# Side-chain changes in an antibody Fv directed at beta-2-microglobulin

This site on beta-2-microglobulin from Rostroraja eglanteria posed a mixed chemical problem: a binder had to cover exposed tyrosines on a strand and its adjoining loop while accommodating polar backbone groups and nearby charges.

Target sequence: SPPQVVVYTYKPVVHGEKNTLLCHAKEFNPPNVELQLFEDGNVFSQANQTDLSFESNWKFKLTKFIELIPREDVEYSCHVMYMGKTSIYKLESF

Starting Fv: VH: EVQLVQSGAEVKKPGSSVKVSCKASGGSSRYSSISWVRQAPGQGLEWMGAIIPIIDDTNYAQKFQGRVTITADESTSTAYMELSSLRSEDTAVYYCARGPGASLALAYWGQGTLVTVSS VL: NFMLTQPHSVSESPGKTVTISCTRSSGSIGDYDVQWYQQRPGSAPTTVIYEDNKRPSGVPDRFSGSIDSSSNSASLTISGLKTEDEADYYCQSDVVSSISAIFGGGTKLTVL

Predicted starting complex, target first:
């Protein structure tokens, strides 16, 4: 089953203030997934990743994240490579 | 203005479970984490876990993993914390608290619910 | 994991300034936001500082927060002490990667 993915910031975005951009993937099996965080077309090569963990139903979850000062004039996204396919998830406003 | 109103005090026997409710008013809980924090008599604050709507997931402190379940009912704007296999050391005031987004910067606190586990 | 260590108690006279420390045992204090909560006897906690040094609406500007990287600590400073400031104070650090929280042990402030 493919991952359910949410792209979010840890706290509400305030212009000029430090935050964390996260890509959370869950409910997937097999566990082979690659997550990459992007600012427009540019990958964050220095992003960190949690350890792969299990959900109660033998499905996995994984989070990719990076500290940044969010910019309003760009689009943030997570590119998810899973089972030979790439899906793109955009940062949701809140 | 956000207010968190919790259910009333409870007296429980060892080995049983308790479920405390936390109703939010005046805001969208869809975008706010709800944490549960407890305080034993004369002791400090201890984070137990949170429900994080933005990722549709929960996180629990390791100490409580396997004994605590945090849920929410969006239709009533109510979060719940259930603690099982109660022991005397679980006697405490249990607070719910709200942080913006996934953040655990707890801005609003409920009034607390005393749970007494009598031997 | 890490611990946040606070003094058990501090005291100071009305009108004076007190500083309550919060020292992180491992990792950098500056990597995560620090919150401070005030708890008066018999009451729920209320937030006096969030994100290291920000005050919620309604918190007097005599409350301030700071970070000292060299001592790996956060500090809550209360100037112009009033008797109403007598309370327990807790520091707390949120841990972004695990979306979890760690509280300090609390400090009882007595205003003599």
């Amino acid at each position: 089953s493919p991952p359910q993915v949410v792209v979010y910031t840890y706290k509400p975005v305030v212009h000029g203030e430090k935050n964390t951009l996260l890509c959370h993937a869950k409910e997937f099996n097999p566990p082979n997934v690659e997550l990459q965080l992007f600012e427009d077309g540019n990958v964050f090569s220095q992003a960190n990743q949690t350890d792969l963990s299990f959900e109660s139903n033998w499905k996995f979850k994984l989070t990719k994240f990076i500290e940044l000062i969010p910019r309003e004039d760009v689009e943030y996204s997570c590119h998810v490579m899973y089972m030979g396919k790439t899906s793109i998830y955009k940062l949701e406003s809140f | 203005e956000v207010q968190l109103v919790q259910s009333g005090a409870e007296v429980k026997k060892p080995g049983s479970s308790v479920k405390v409710s936390c109703k939010a008013s005046g805001g969208s809980s869809r975008y706010s984490s709800i944490s549960w924090v407890r305080q034993a008599p004369g002791q400090g604050l201890e984070w137990m876990g949170a429900i994080i709507p933005i990722i549709d997931d929960t996180n629990y402190a390791q100490k409580f993993q396997g004994r605590v379940t945090i849920t929410a009912d969006e239709s009533t704007s109510t979060a719940y914390m259930e603690l099982s296999s109660l022991r005397s050391e679980d006697t405490a005031v249990y607070y719910c608290a709200r942080g913006p987004g996934a953040s655990l910067a707890l801005a609003y606190w409920g009034q607390g619910t005393l749970v007494t586990v009598s031997s | 994991n890490f611990m946040l260590t606070q003094p058990h108690s501090v005291s100071e006279s009305p009108g004076k300034t007190v500083t309550i420390s919060c020292t992180r045992s491992s990792g950098s204090i500056g990597d995560y936001d620090v919150q401070w909560y005030q708890q008066r006897p018999g009451s729920a906690p209320t937030t006096v500082i969030y994100e290291d040094n920000k005050r919620p609406s309604g918190v007097p500007d005599r409350f301030s927060g700071s970070i000292d990287s060299s001592s790996n600590s956060a500090s809550l400073t209360i100037s112009g002490l009033k008797t109403e400031d007598e309370a327990d104070y807790y520091c707390q650090s949120d841990v972004v990667s695990s979306i979890s929280a760690i509280f300090g042990g609390g400090t009882k402030l007595t205003v003599l």

Binder residues carry HC (heavy chain) or LC (light chain), unprefixed residues belong to the target, and numbering is sequential along each chain. All structures and binding outcomes were computed rather than measured. Each round modified the parent, the best design up to that point.

## Round 1

HC P100L, HC G101N and LC V96I were combined. The proline lay against target P12, the glycine grazed Y10, and the valine contacted Y10 and T20. The variant was predicted to bind about as well as the parent, which was kept. HC N101 hydrogen-bonded to T9, but the pose shifted, LC I96 disengaged and backbone bonds to K26 disappeared, perhaps cancelling any gain.

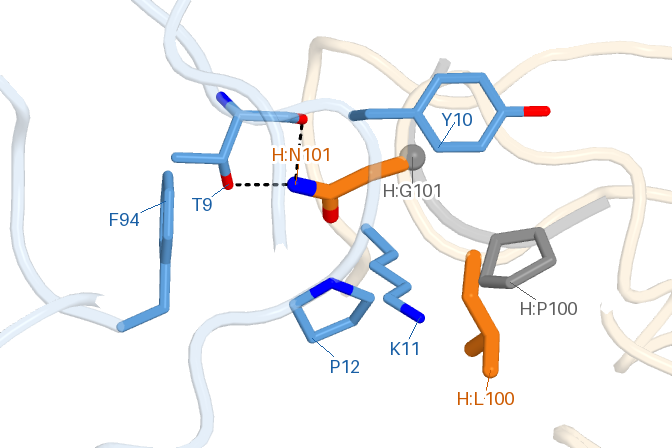
HC G101N and HC P100L near target T9, K11 and P12, with old side chains gray, new ones orange and target residues blue. Only one of the repeated predictions is pictured each time, with dashes for its possible hydrogen bonds; the text counts only contacts that most of the models share.

## Round 2

HC L104P and LC D94P replaced residues hydrogen-bonded to Y10, the former through its backbone; LC N53S altered a noncontacting position. Predicted affinity was severely compromised, and the changes were dropped. Both bonds vanished and the pose moved. Proline lacks an amide hydrogen and restricts the backbone, which probably suited this polar arrangement poorly.

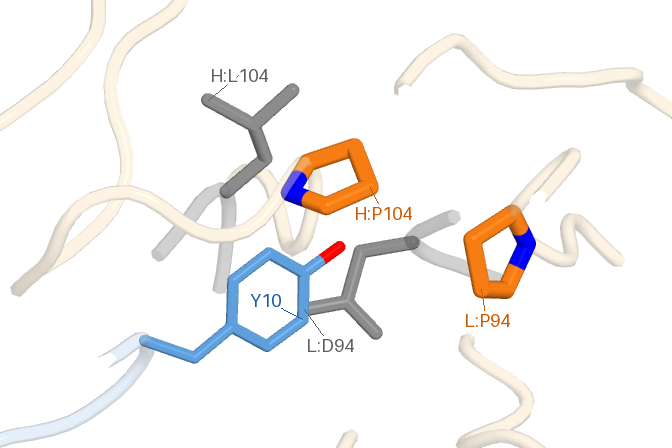
HC L104P and LC D94P beside target Y10.

## Round 3

HC P100L and LC V96I returned with LC S97A, at positions touching P12, Y10/T20 and F65, respectively. In silico, affinity rose, and this variant became the parent. LC I96 and LC A97 kept those partners, while HC L100 made only glancing contact. A more hydrophobic light-chain loop may have suited Y10 and F65, although no change was isolated.

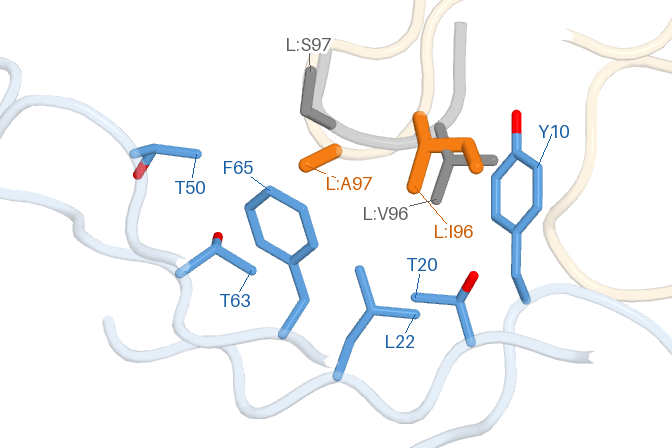
LC V96I and LC S97A near target Y10, T20 and F65.

## Round 4

HC I54V and HC I55K altered two isoleucines touching V6; the second also covered Y8 and H24 and bonded to K26 through its backbone. The variant was expected to bind far less avidly and was discarded. HC V54 lost steady contact, and HC K55 gave up H24 and K26 while bonding to the V7 backbone. Trimming one hydrophobic side chain and charging the other probably weakened this patch.

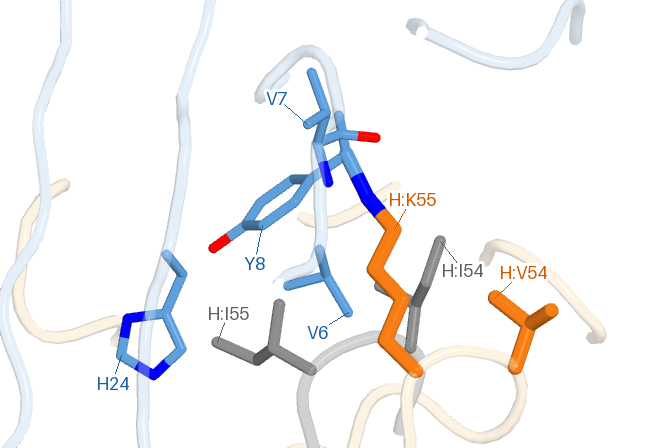
HC I55K and HC I54V near target V6, V7, Y8 and H24.

## Round 5

HC Y31R replaced a tyrosine resting on F94, and HC G101N a glycine skimming Y10 and P12. Modelled affinity was essentially unaltered, so the parent stood. The arginine retained F94, and the asparagine bonded to T9 and the K11 backbone. Loss of the salt bridges from HC D56 to K26 and HC D57 to K61 may have offset these additions.

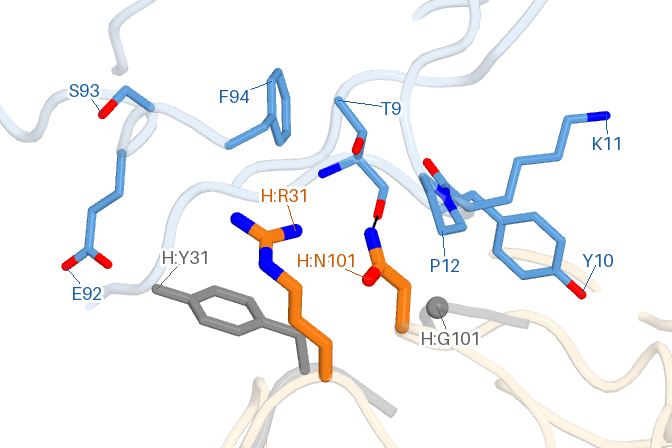
HC G101N and HC Y31R near target T9, K11, P12 and F94.

## Round 6

HC I55H, at the V6/Y8/H24 patch, accompanied HC A102T and LC V95L. The alanine contacted Y8 and paired backbones with Y10, which the valine only brushed. Computed affinity fell sharply, and the parent was retained. The histidine added a hydrogen bond to Y8 and the threonine bonded to target backbone, but packing around Y10 diminished. The new bonds possibly failed to repay the cost of burying polar groups.

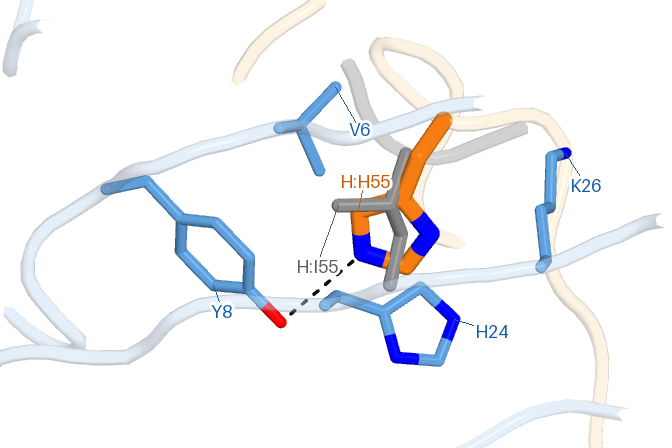
HC I55H among target V6, Y8, H24 and K26.

## Round 7

HC I55F enlarged the residue covering V6, Y8 and H24, while LC K54H replaced the salt-bridge partner of E17. The variant was predicted to bind much less avidly and was set aside. The phenylalanine lost H24, the histidine scarcely reached E17, and salt bridges to K11, K26 and K61 were also lost. Poorer shape fit, weaker charge pairing or both could have been responsible.

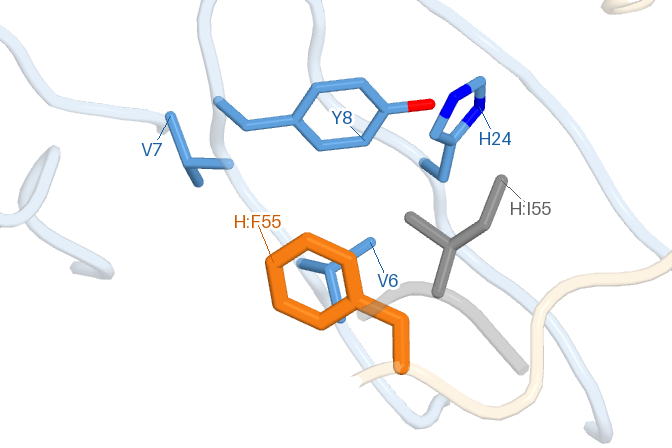
HC I55F near target V6, Y8 and H24.

## Round 8

HC I55W, over V6, Y8 and H24, was paired with HC G101V, where glycine lightly met Y10 and P12. Predicted affinity was heavily compromised, and neither change was kept. The tryptophan hydrogen-bonded to Y8 and H24 but left V6, the valine gained packing, and the K26 and K61 salt bridges opened. The added bulk may have disturbed the fit despite creating contacts.

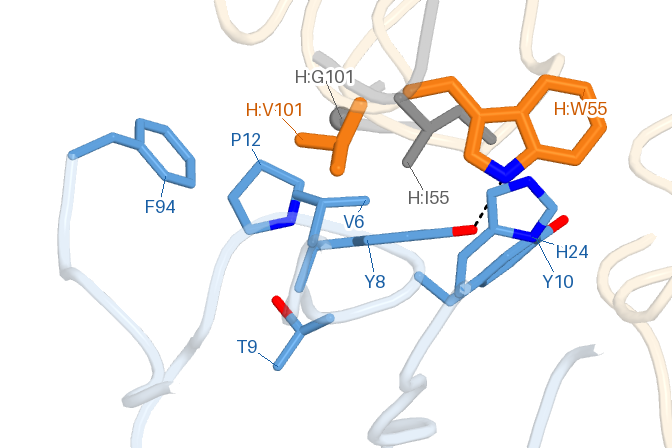
HC I55W and HC G101V near target Y8, Y10, P12 and H24.

## Round 9

HC P53L changed a proline without steady target contact, and HC G101N again replaced the glycine near Y10 and P12. In silico, the pair raised affinity and was carried forward. HC N101 bonded to the side chain and backbone of T9 and lay against K11 and P12. Unlike in rounds 1 and 5, the K26 and K61 interactions all survived, perhaps letting the new bonds count. HC L53 made no steady contact, so any contribution was presumably indirect.

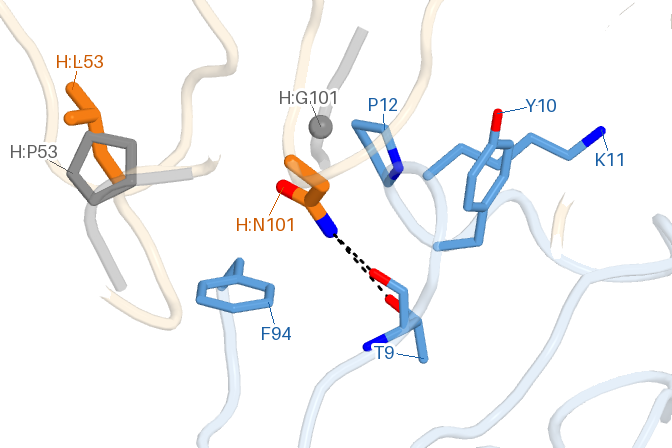
HC G101N and HC P53L, with target T9, K11 and P12.

## Round 10

HC T58A and LC I99M altered residues in marginal contact with K61 and Y8, respectively. The variant was expected to bind about as well as the parent and was not adopted. The methionine reached Y10, but HC I54 left Y8 and HC S103 left K11, suggesting an even exchange.

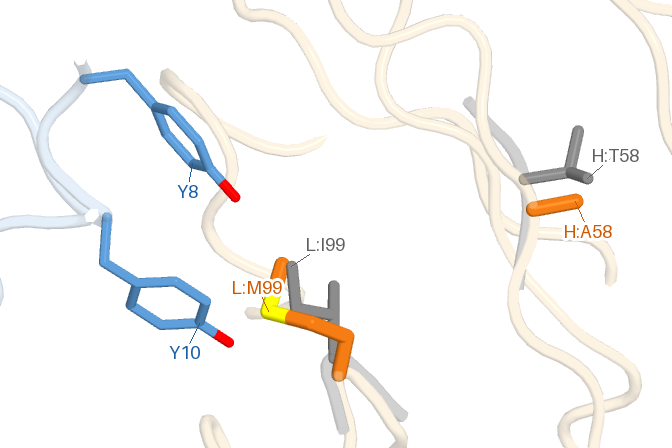
LC I99M and HC T58A, with target Y8 and Y10.

## Round 11

HC Y31G, LC I96L and LC A97T changed residues touching F94, Y10/T20 and F65, respectively. Modelled affinity was about the same, leaving the parent in place. The glycine nearly lost F94, the leucine kept only Y10, and the threonine retained F65. These positions appeared tolerant, although a new salt bridge from HC R30 to E92 may have compensated.

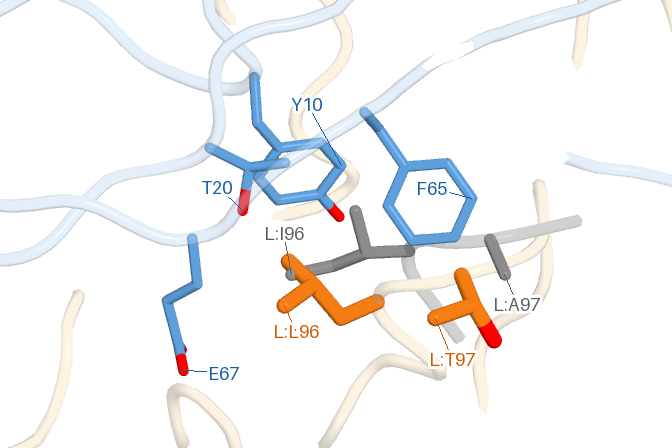
LC I96L and LC A97T near target Y10, T20 and F65.

## Round 12

HC N101W replaced the hydrogen-bond partner of T9, and LC I96E the isoleucine against Y10 and T20. Computed affinity hardly moved, and the parent stayed. The tryptophan spread over T9, K11, P12 and F94, plausibly substituting packing for hydrogen bonds. The glutamate bonded to T20 but approached the similarly charged E67.

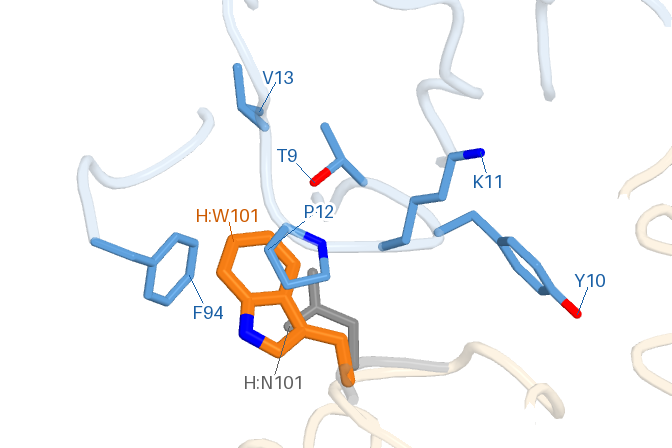
HC N101W near target T9, K11, P12 and F94.

## Round 13

HC D56R and HC D57Q removed the carboxylates paired with K26 and K61, while LC I96Y enlarged the residue on Y10 and T20. The variant was predicted to bind much like the parent, which was retained. Both heavy-chain residues largely disengaged, whereas the tyrosine added F65 contact and a hydrogen bond to E67. Either the salt bridges contributed little or the tyrosine made up for them.

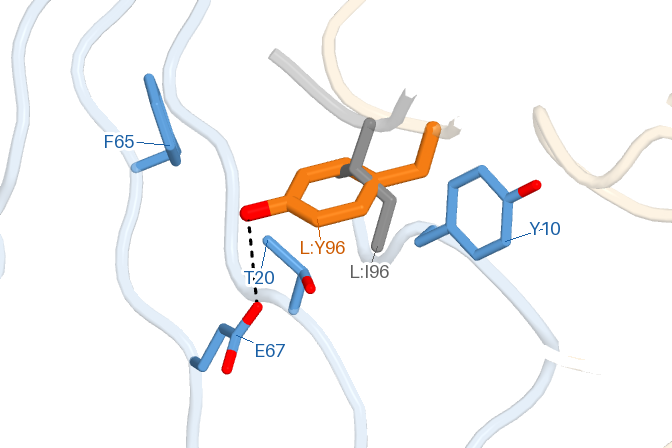
LC I96Y among target Y10, T20, F65 and E67.

## Round 14

HC S29F, HC Y31R and LC I99M were combined. The serine had no steady partner, the tyrosine rested on F94, and the isoleucine grazed Y8. Predicted affinity improved, and all three entered the parent. The methionine lay against both Y8 and Y10, the arginine kept F94, and the phenylalanine stayed off the target. Flexible packing across the tyrosines may have helped, but LC I99M had brought no net gain in round 10, so credit remained with the combination.

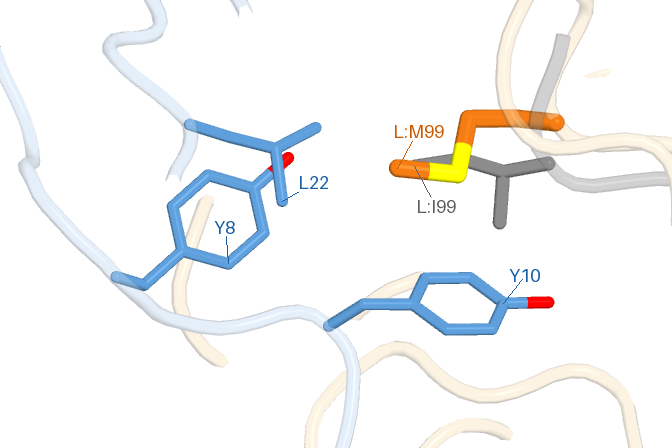
LC I99M near target Y8, Y10 and L22.

## Round 15

LC G30T, LC D52N and LC S98T altered positions lacking persistent target contact. In silico, affinity was essentially unchanged, and none was retained. The replacements also stayed clear of the target, which probably explained the result.

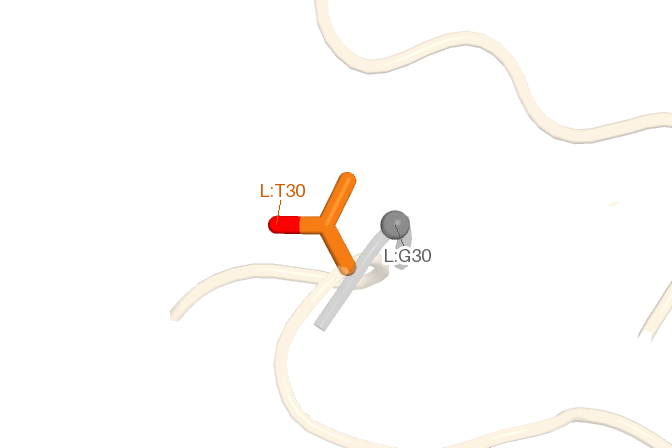
LC G30T, with no target residue close enough to be drawn.

## Round 16

HC R31H changed the residue on F94, and HC L104A shortened one whose backbone bonded to Y10. The variant was expected to bind about as avidly as the parent, which stood. Both interactions persisted, suggesting that the backbone of HC 104 mattered more than its leucine side chain.

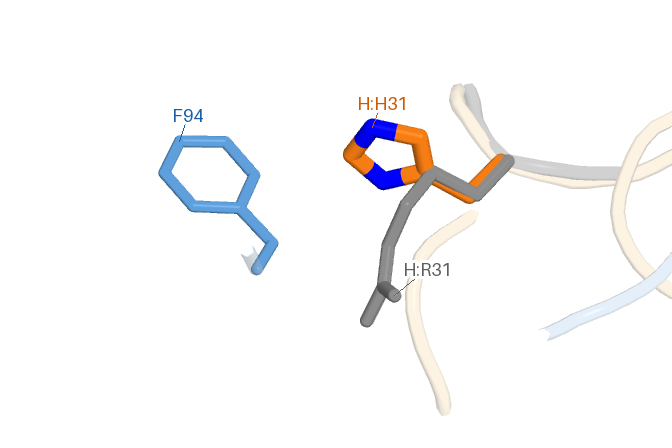
HC R31H beside target F94.

## Round 17

LC D94W replaced the aspartate hydrogen-bonded to Y10, and LC I96Y the isoleucine against Y10 and T20. Predicted affinity was severely compromised, and both were dropped. The tryptophan touched Y10 without bonding to it, the tyrosine exchanged T20 for L22 and F65, and HC N101 lost a bond to T9. Because LC I96Y had been tolerated among other changes in round 13, replacing the aspartate was the likelier cause.

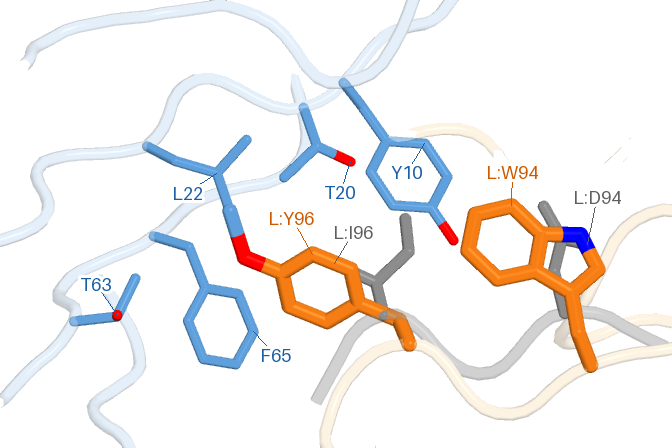
LC I96Y and LC D94W near target Y10, T20, L22 and F65.

## The resulting design and the target's preferences

The best design came from round 14 and was predicted to bind far better than the start. It carried HC S29F, HC Y31R, HC P53L, HC P100L, HC G101N, LC V96I, LC S97A and LC I99M.

Final Fv: VH: EVQLVQSGAEVKKPGSSVKVSCKASGGSFRRSSISWVRQAPGQGLEWMGAIILIIDDTNYAQKFQGRVTITADESTSTAYMELSSLRSEDTAVYYCARGLNASLALAYWGQGTLVTVSS VL: NFMLTQPHSVSESPGKTVTISCTRSSGSIGDYDVQWYQQRPGSAPTTVIYEDNKRPSGVPDRFSGSIDSSSNSASLTISGLKTEDEADYYCQSDVIASMSAIFGGGTKLTVL

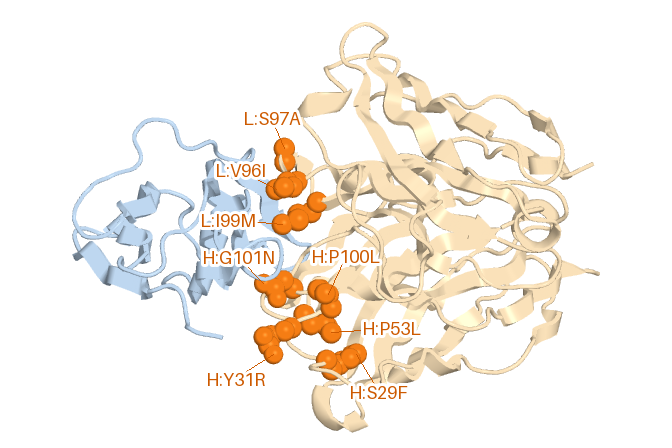
The final complex, with the target pale blue, the binder pale orange and side chains differing from the start as orange spheres.

The predictions favored an interface centered on target Y10, with backbone hydrogen bonds from HC 102–104, a hydrogen-bonding aspartate at LC 94, and hydrophobic cover from LC I96 and LC M99. Alongside it, they favored isoleucine at HC 55 over V6, Y8 and H24, and a residue at HC 101 that engaged T9, K11 and P12, whether asparagine or tryptophan. Acidic LC D33 and LC E51 complemented K11, and LC K54 complemented E17. HC 31, LC 96 and LC 97 accepted varied side chains, and the salt bridges to K26 and K61 could be traded for other contacts.

The predictions disfavored charged or aromatic replacements at HC 55, loss of the LC 94 carboxylate, and prolines among the residues bonding to Y10, although each was tested only alongside other changes. They favored adding contacts while preserving that core.